# Side chains at the interface of a minibinder and Ubiquitin-related modifier 1

The target is Ubiquitin-related modifier 1: MKLTLEFTGGMELLFQGTKKVSVTLPEKVTTVKTLLPWIRDSLLKSKPDMFMQGDTVRPGVLVLINDADWELEGQLSYELQEGDTIVFISTLHGG

The starting minibinder is: MEEVRRLYREVLARRELGTRLLKRVKDKEGAGKIQRTLDYSARKFGEAVERFKRENLGDPAAERELLNELRLVNVAFDRLLEKIAEQ

Predicted complex (target, then binder):
Amino acid sequence: MKLTLEFTGGMELLFQGTKKVSVTLPEKVTTVKTLLPWIRDSLLKSKPDMFMQGDTVRPGVLVLINDADWELEGQLSYELQEGDTIVFISTLHGG
Amino acid sequence: MEEVRRLYREVLARRELGTRLLKRVKDKEGAGKIQRTLDYSARKFGEAVERFKRENLGDPAAERELLNELRLVNVAFDRLLEKIAEQ
């Protein structure tokens, strides 16, 4: 299954400046809940706490699924579809 | 508070522009998703601004967090406006 992942607002800094990437997911990655640890383990080089907290995104990260706020799509339970675009938007300001 | 009001006004302006542009989009299901996102996020952060005014006024850390959230929703709305314009 192929998806497009986008990182913006400052989030791209965690991914070596990558703003947009096309990925091919393993068969076990079927929901956003399973996608997040795959992104962390496959694409993120450091500072996982700036991307994830527990089993979800760090508070203050905005997530869009095909231009819809993920809160309208089921958040972690959203079933991934071929060709989906998922956008992660956050600053890295720690305070 | 002035910056919070300014940024939220920008959220509302982007929502209004997006609403106007979406009326011309032929893909009505896609337009509906974007419209719901604009409305949901504008309402959610309008409620957050009101909560800040009632409970956290004068708290610099709370204000800084709200400003960051408002900046991010404006970034998200800009991306949605660009997607509408591509249609």

Nothing here was measured in an assay; every structure and every effect on binding is a model's prediction.

## The binder's helices and the target surface

What does Y40F, on the binder's helix 2, do to the starting design?

Prediction: Affinity is essentially unchanged, and the start remains the current lead. Tyr40 rests against the target's Asp69, Glu71 and Leu72 and hydrogen-bonds to Glu71. Phe40 keeps the packing without the bond, so the hydroxyl appears dispensable.

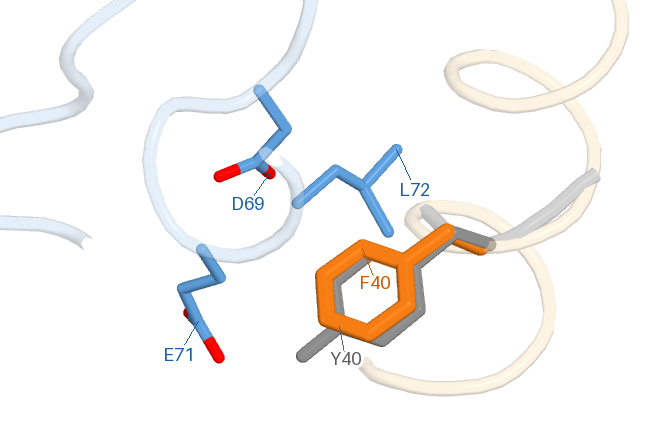
Y40F beside target Asp69, Glu71 and Leu72, with the old side chain gray, the new one orange and target residues blue. Only one of the repeated predictions is pictured each time, with dashes for its possible hydrogen bonds; a bond that most other predictions lack is treated as absent in the text.

How does R79P fare on helix 3?

Prediction: This variant is expected to be a much weaker binder. Arg79 forms salt bridges with target Glu6 and Asp67 and touches Val87. With proline, the binder cannot be placed reliably. Proline removes the charge and probably also distorts the helix.

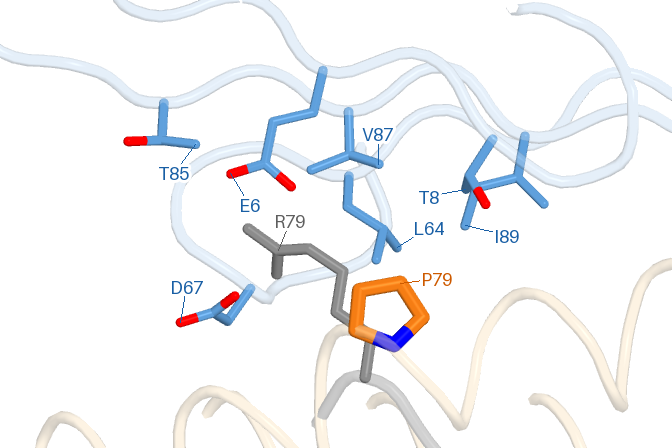
R79P with target residues including Glu6, Asp67 and Val87.

What follows when Y40K puts a positive charge at binder position 40?

Prediction: Affinity is predicted to be far lower, and no dependable complex emerges. Although lysine could pair with the target's nearby acids, it probably cannot replace the ring's broad contact with Asp69, Glu71 and Leu72.

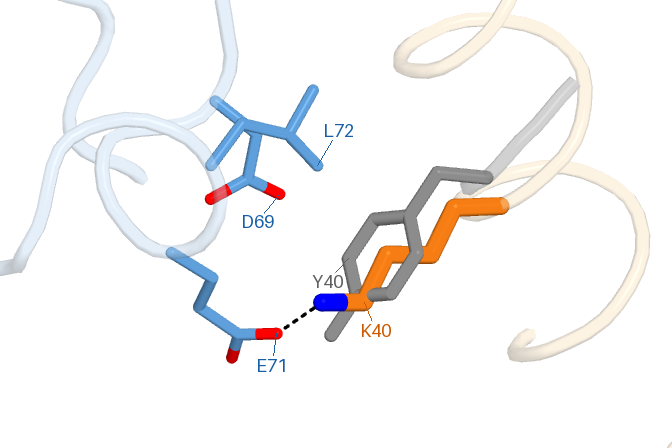
Y40K beside target Asp69, Glu71 and Leu72.

What is the effect of T37Y, one helical turn away?

Prediction: A much weaker binder is expected. Thr37 lies against target Ala68 and Asp69 and hydrogen-bonds to the backbone of Asp67 and Asp69. The variant's placement is uncertain, plausibly because tyrosine is too large to sit so close to this loop.

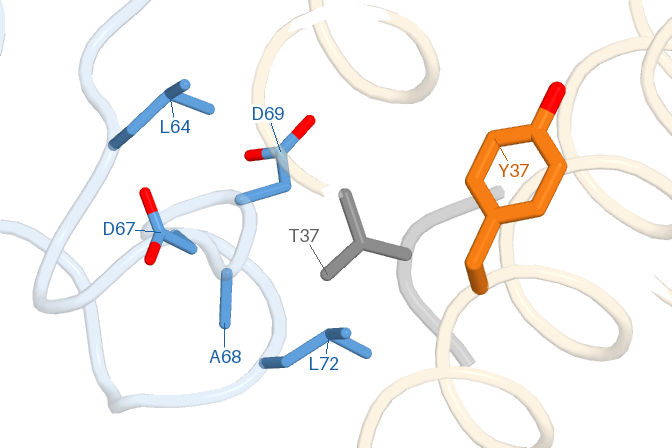
T37Y with target residues including Asp67, Ala68 and Asp69.

How does R71N on helix 3 compare with the current lead?

Prediction: Computed affinity stays about level, and the edit is not kept. Arg71 only grazes target Thr91, and Asn71 makes no lasting contact, so there seems little to lose.

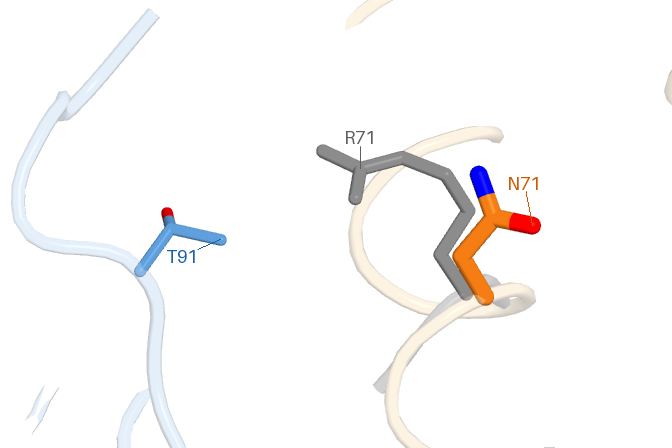
R71N near target Thr91.

And R14K, on helix 1?

Prediction: The variant is expected to bind about as well as the current lead, which stays in place. Neither arginine nor lysine steadily touches the target here, and the charge is conserved.

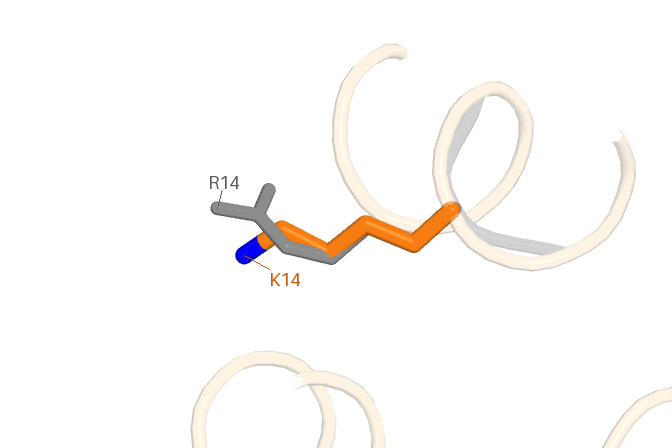
R14K, with no target residue near enough to draw.

## Helix 2 and the target's acidic patch

What does T37K do opposite the target's aspartates?

Prediction: Affinity is computed to be far lower, with no trustworthy binding arrangement. Opposite charges look attractive, but Thr37 bonds to the target's backbone, and a long lysine probably cannot reproduce that short-range fit.

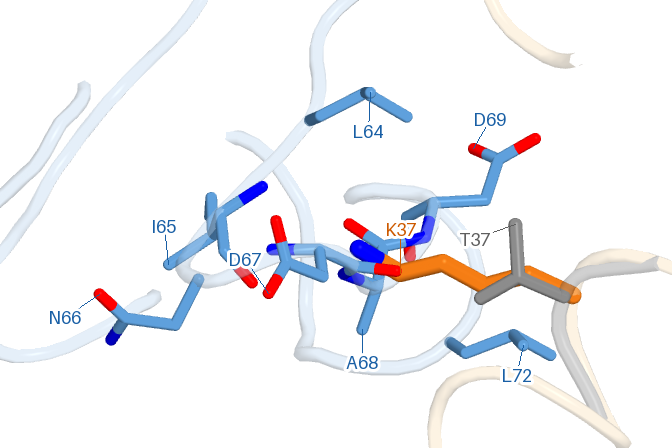
T37K laid onto the earlier design's pose, with target residues including Asp67, Ala68 and Asp69.

What happens when Y40E makes binder position 40 negative?

Prediction: The variant is expected to be a weaker binder, and its position on the target is unresolved. Glutamate may repel target Asp69 and Glu71. However, lysine also does poorly while phenylalanine is tolerated, so loss of the ring is the likelier common cause.

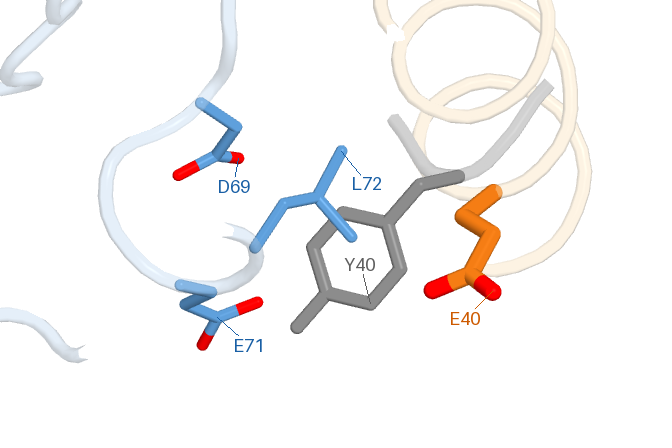
Y40E beside target Asp69, Glu71 and Leu72.

How does S41R, at the next position, fare?

Prediction: Predicted affinity is far higher, and this variant becomes the current lead. Ser41 offers only a hydrogen bond to target Asp69. Arg41 forms salt bridges with Asp69 and Glu71 and lies against Leu62, so its reach and charge appear to suit the patch. Elsewhere, binder Lys33 gains contact with target Ala68 and binder Leu80 with target Leu64, while binder Arg79 loses touch with target Val87.

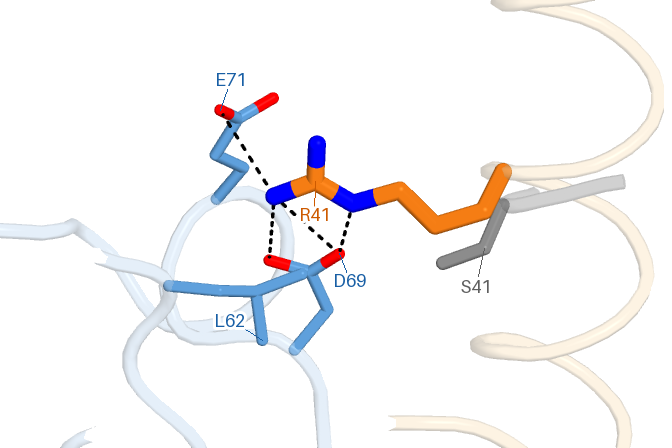
S41R with target Leu62, Asp69 and Glu71.

With Arg41 in the binder, what does T37L do?

Prediction: A far weaker binder is expected. In the current lead, Thr37 touches target Asp69 and hydrogen-bonds to its backbone. With leucine, no convincing complex forms, which again suggests a need for a small side chain with a hydroxyl.

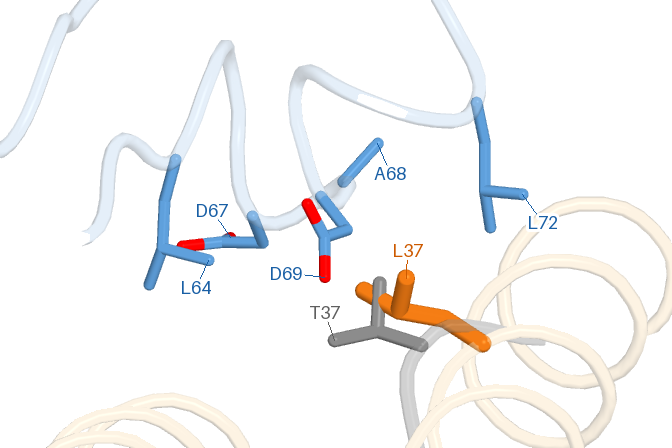
T37L laid onto the earlier design's pose, with target residues including Asp67, Ala68 and Asp69.

## Helix 3 and the target's strands

What comes of exchanging charge for a ring with R79F?

Prediction: The variant is expected to be a stronger binder and takes over as the current lead. Arg79's salt bridges to target Glu6 and Asp67 give way to Phe79 packing against Thr8, Leu64, Val87 and Ile89. Covering this largely hydrophobic strand surface seems to be worth more than those charge pairs.

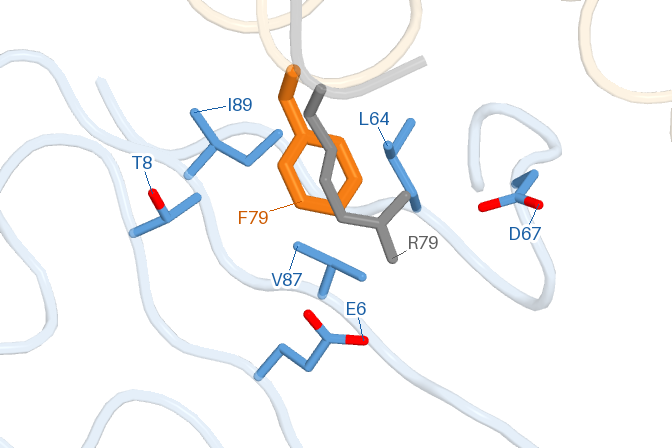
R79F with target Glu6, Thr8, Leu64, Asp67, Val87 and Ile89.

What about another ring on the same helix, L72F?

Prediction: Modelled affinity is much lower. The binder's Leu72 nestles among target Gly60, Val61, Leu62, Ile89, Ser90 and Thr91, whereas Phe72 retains only Gly60. The rigid ring probably does not fit, and a new contact between binder Lys33 and target Asp67 does not compensate.

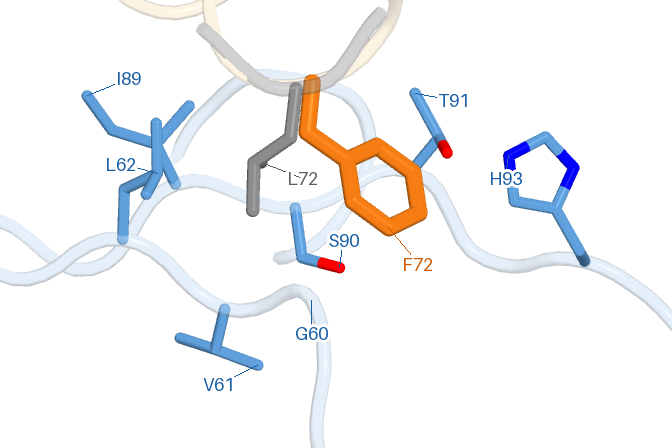
L72F with target residues including Gly60, Leu62, Ile89 and Thr91.

How does the smaller side chain of L72V compare?

Prediction: Expected affinity hardly moves, and the current lead keeps leucine. Val72 gives up target Gly60 and Val61 but still meets Leu62, Ile89, Ser90 and Thr91, which apparently suffices. Binder Phe79 trades target Ile89 for Glu6, while binder Val75 and Lys83 lose their packing against target Thr91 and Asp67, respectively.

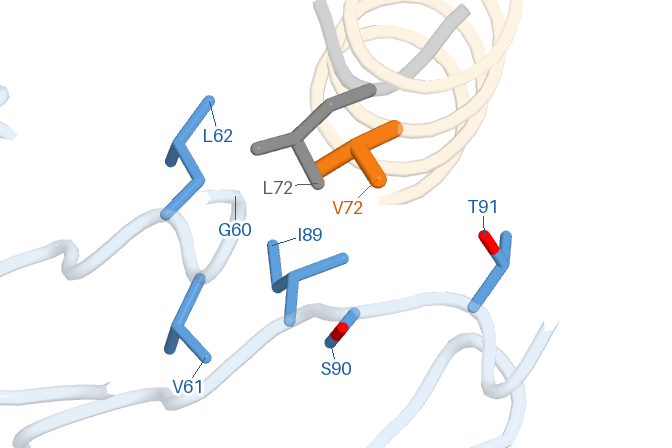
L72V with target Gly60, Val61, Leu62, Ile89, Ser90 and Thr91.

What does K83Y do near the end of helix 3?

Prediction: This is expected to be a much weaker binder. Lys83 forms a salt bridge with target Asp67; Tyr83 instead hydrogen-bonds to it and touches Val87. The binder shifts, bringing its Asp27 near the like-charged target Asp67. Its Thr37 loses the backbone bond to Asp67, and its Leu72 leaves target Leu62 and Ile89. These costs seem to outweigh new contacts from binder Lys33 to target Asp67 and binder Phe79 to target Gly9.

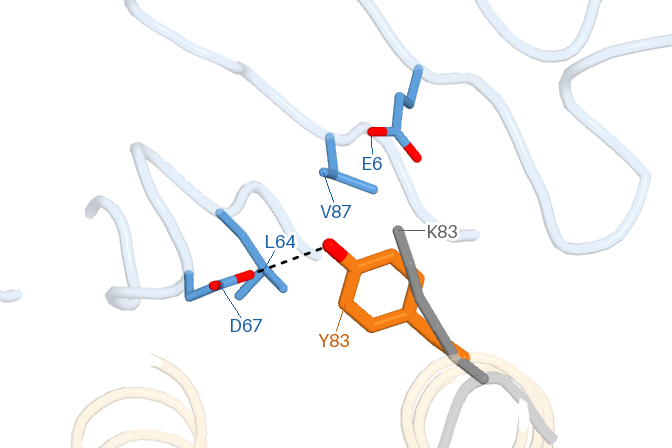
K83Y with the old binder laid onto the new pose, beside target Glu6, Leu64, Asp67 and Val87.

What happens when F79M swaps the ring for a flexible hydrophobic chain?

Prediction: Predicted affinity is far lower. Met79 keeps target Val87 and Ile89 but misses Thr8 and Leu64, and binder Lys33 loses target Ala68. Hydrophobicity alone seems insufficient here; the ring's breadth probably matters.

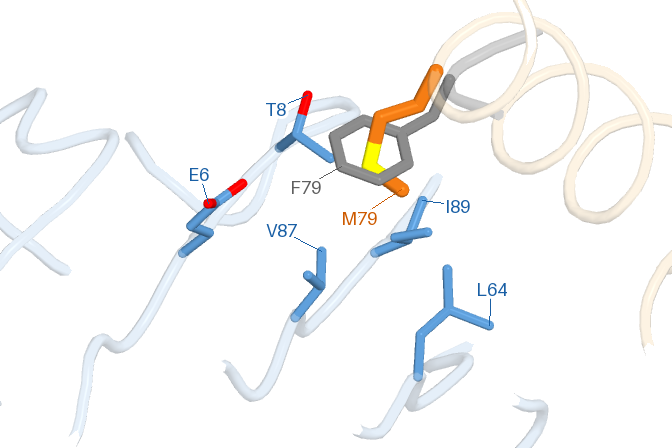
F79M with target Glu6, Thr8, Leu64, Val87 and Ile89.

## Helix 2 and the target's Asn66 to Asp69 loop

How does methionine fare on helix 2, as T37M?

Prediction: A weaker binder is expected. Met37 touches target Leu64 and Asp69 but lacks threonine's hydrogen bonds to the backbone of Asp67 and Asp69. The added packing apparently does not repay their loss.

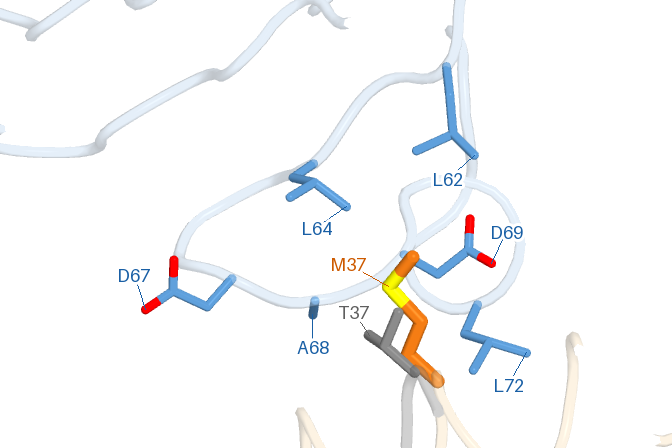
T37M with target residues including Leu64, Asp67 and Asp69.

What does K33R change, given that the charge stays the same?

Prediction: Computed affinity is higher, making this variant the current lead. Lys33 touches only target Ala68. Arg33 keeps that contact, lies against Asn66 and hydrogen-bonds to its backbone. Arginine's longer reach and extra hydrogen-bond donors probably suit this loop.

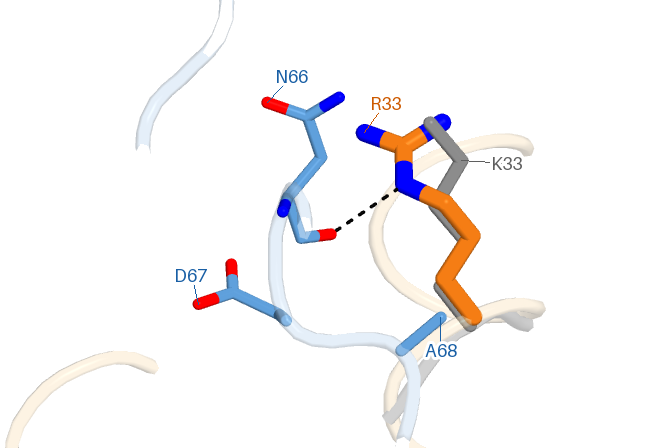
K33R with target Asn66, Asp67 and Ala68.

## The whole interface

The best variant overall carries S41R, R79F and K33R, and its predicted affinity is far higher than that of the start.

Its sequence is: MEEVRRLYREVLARRELGTRLLKRVKDKEGAGRIQRTLDYRARKFGEAVERFKRENLGDPAAERELLNELRLVNVAFDFLLEKIAEQ

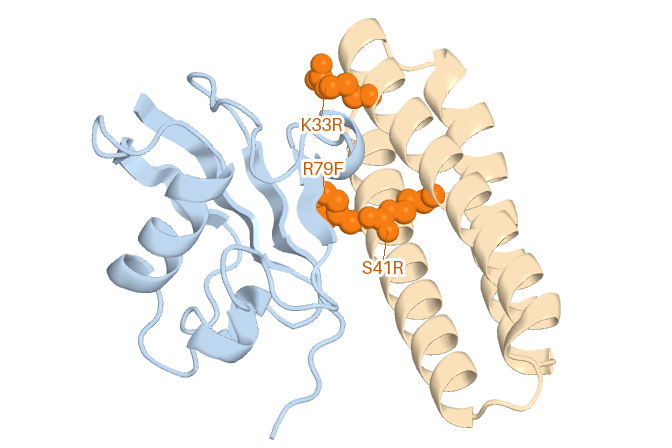
The final complex, with the target pale blue, the binder pale orange and the side chains that differ from the start as orange spheres.

Against the target's acidic loop and adjoining helix, the predictions favor arginine at binder position 41 to pair with Asp69 and Glu71, and arginine at 33 to reach the backbone of Asn66. They also favor a small, hydrogen-bonding threonine at 37 and an aromatic ring at 40, either tyrosine or phenylalanine.

Along the target's strands, they favor leucine or valine at binder position 72, phenylalanine at 79 over the hydrophobic surface, and lysine at 83, which pairs with target Glu6 and Asp67 in the final complex. The edits at binder positions 14 and 71 make little difference. The predictions argue against larger side chains at 37, either charge at 40, phenylalanine at 72, proline or methionine at 79, and tyrosine at 83.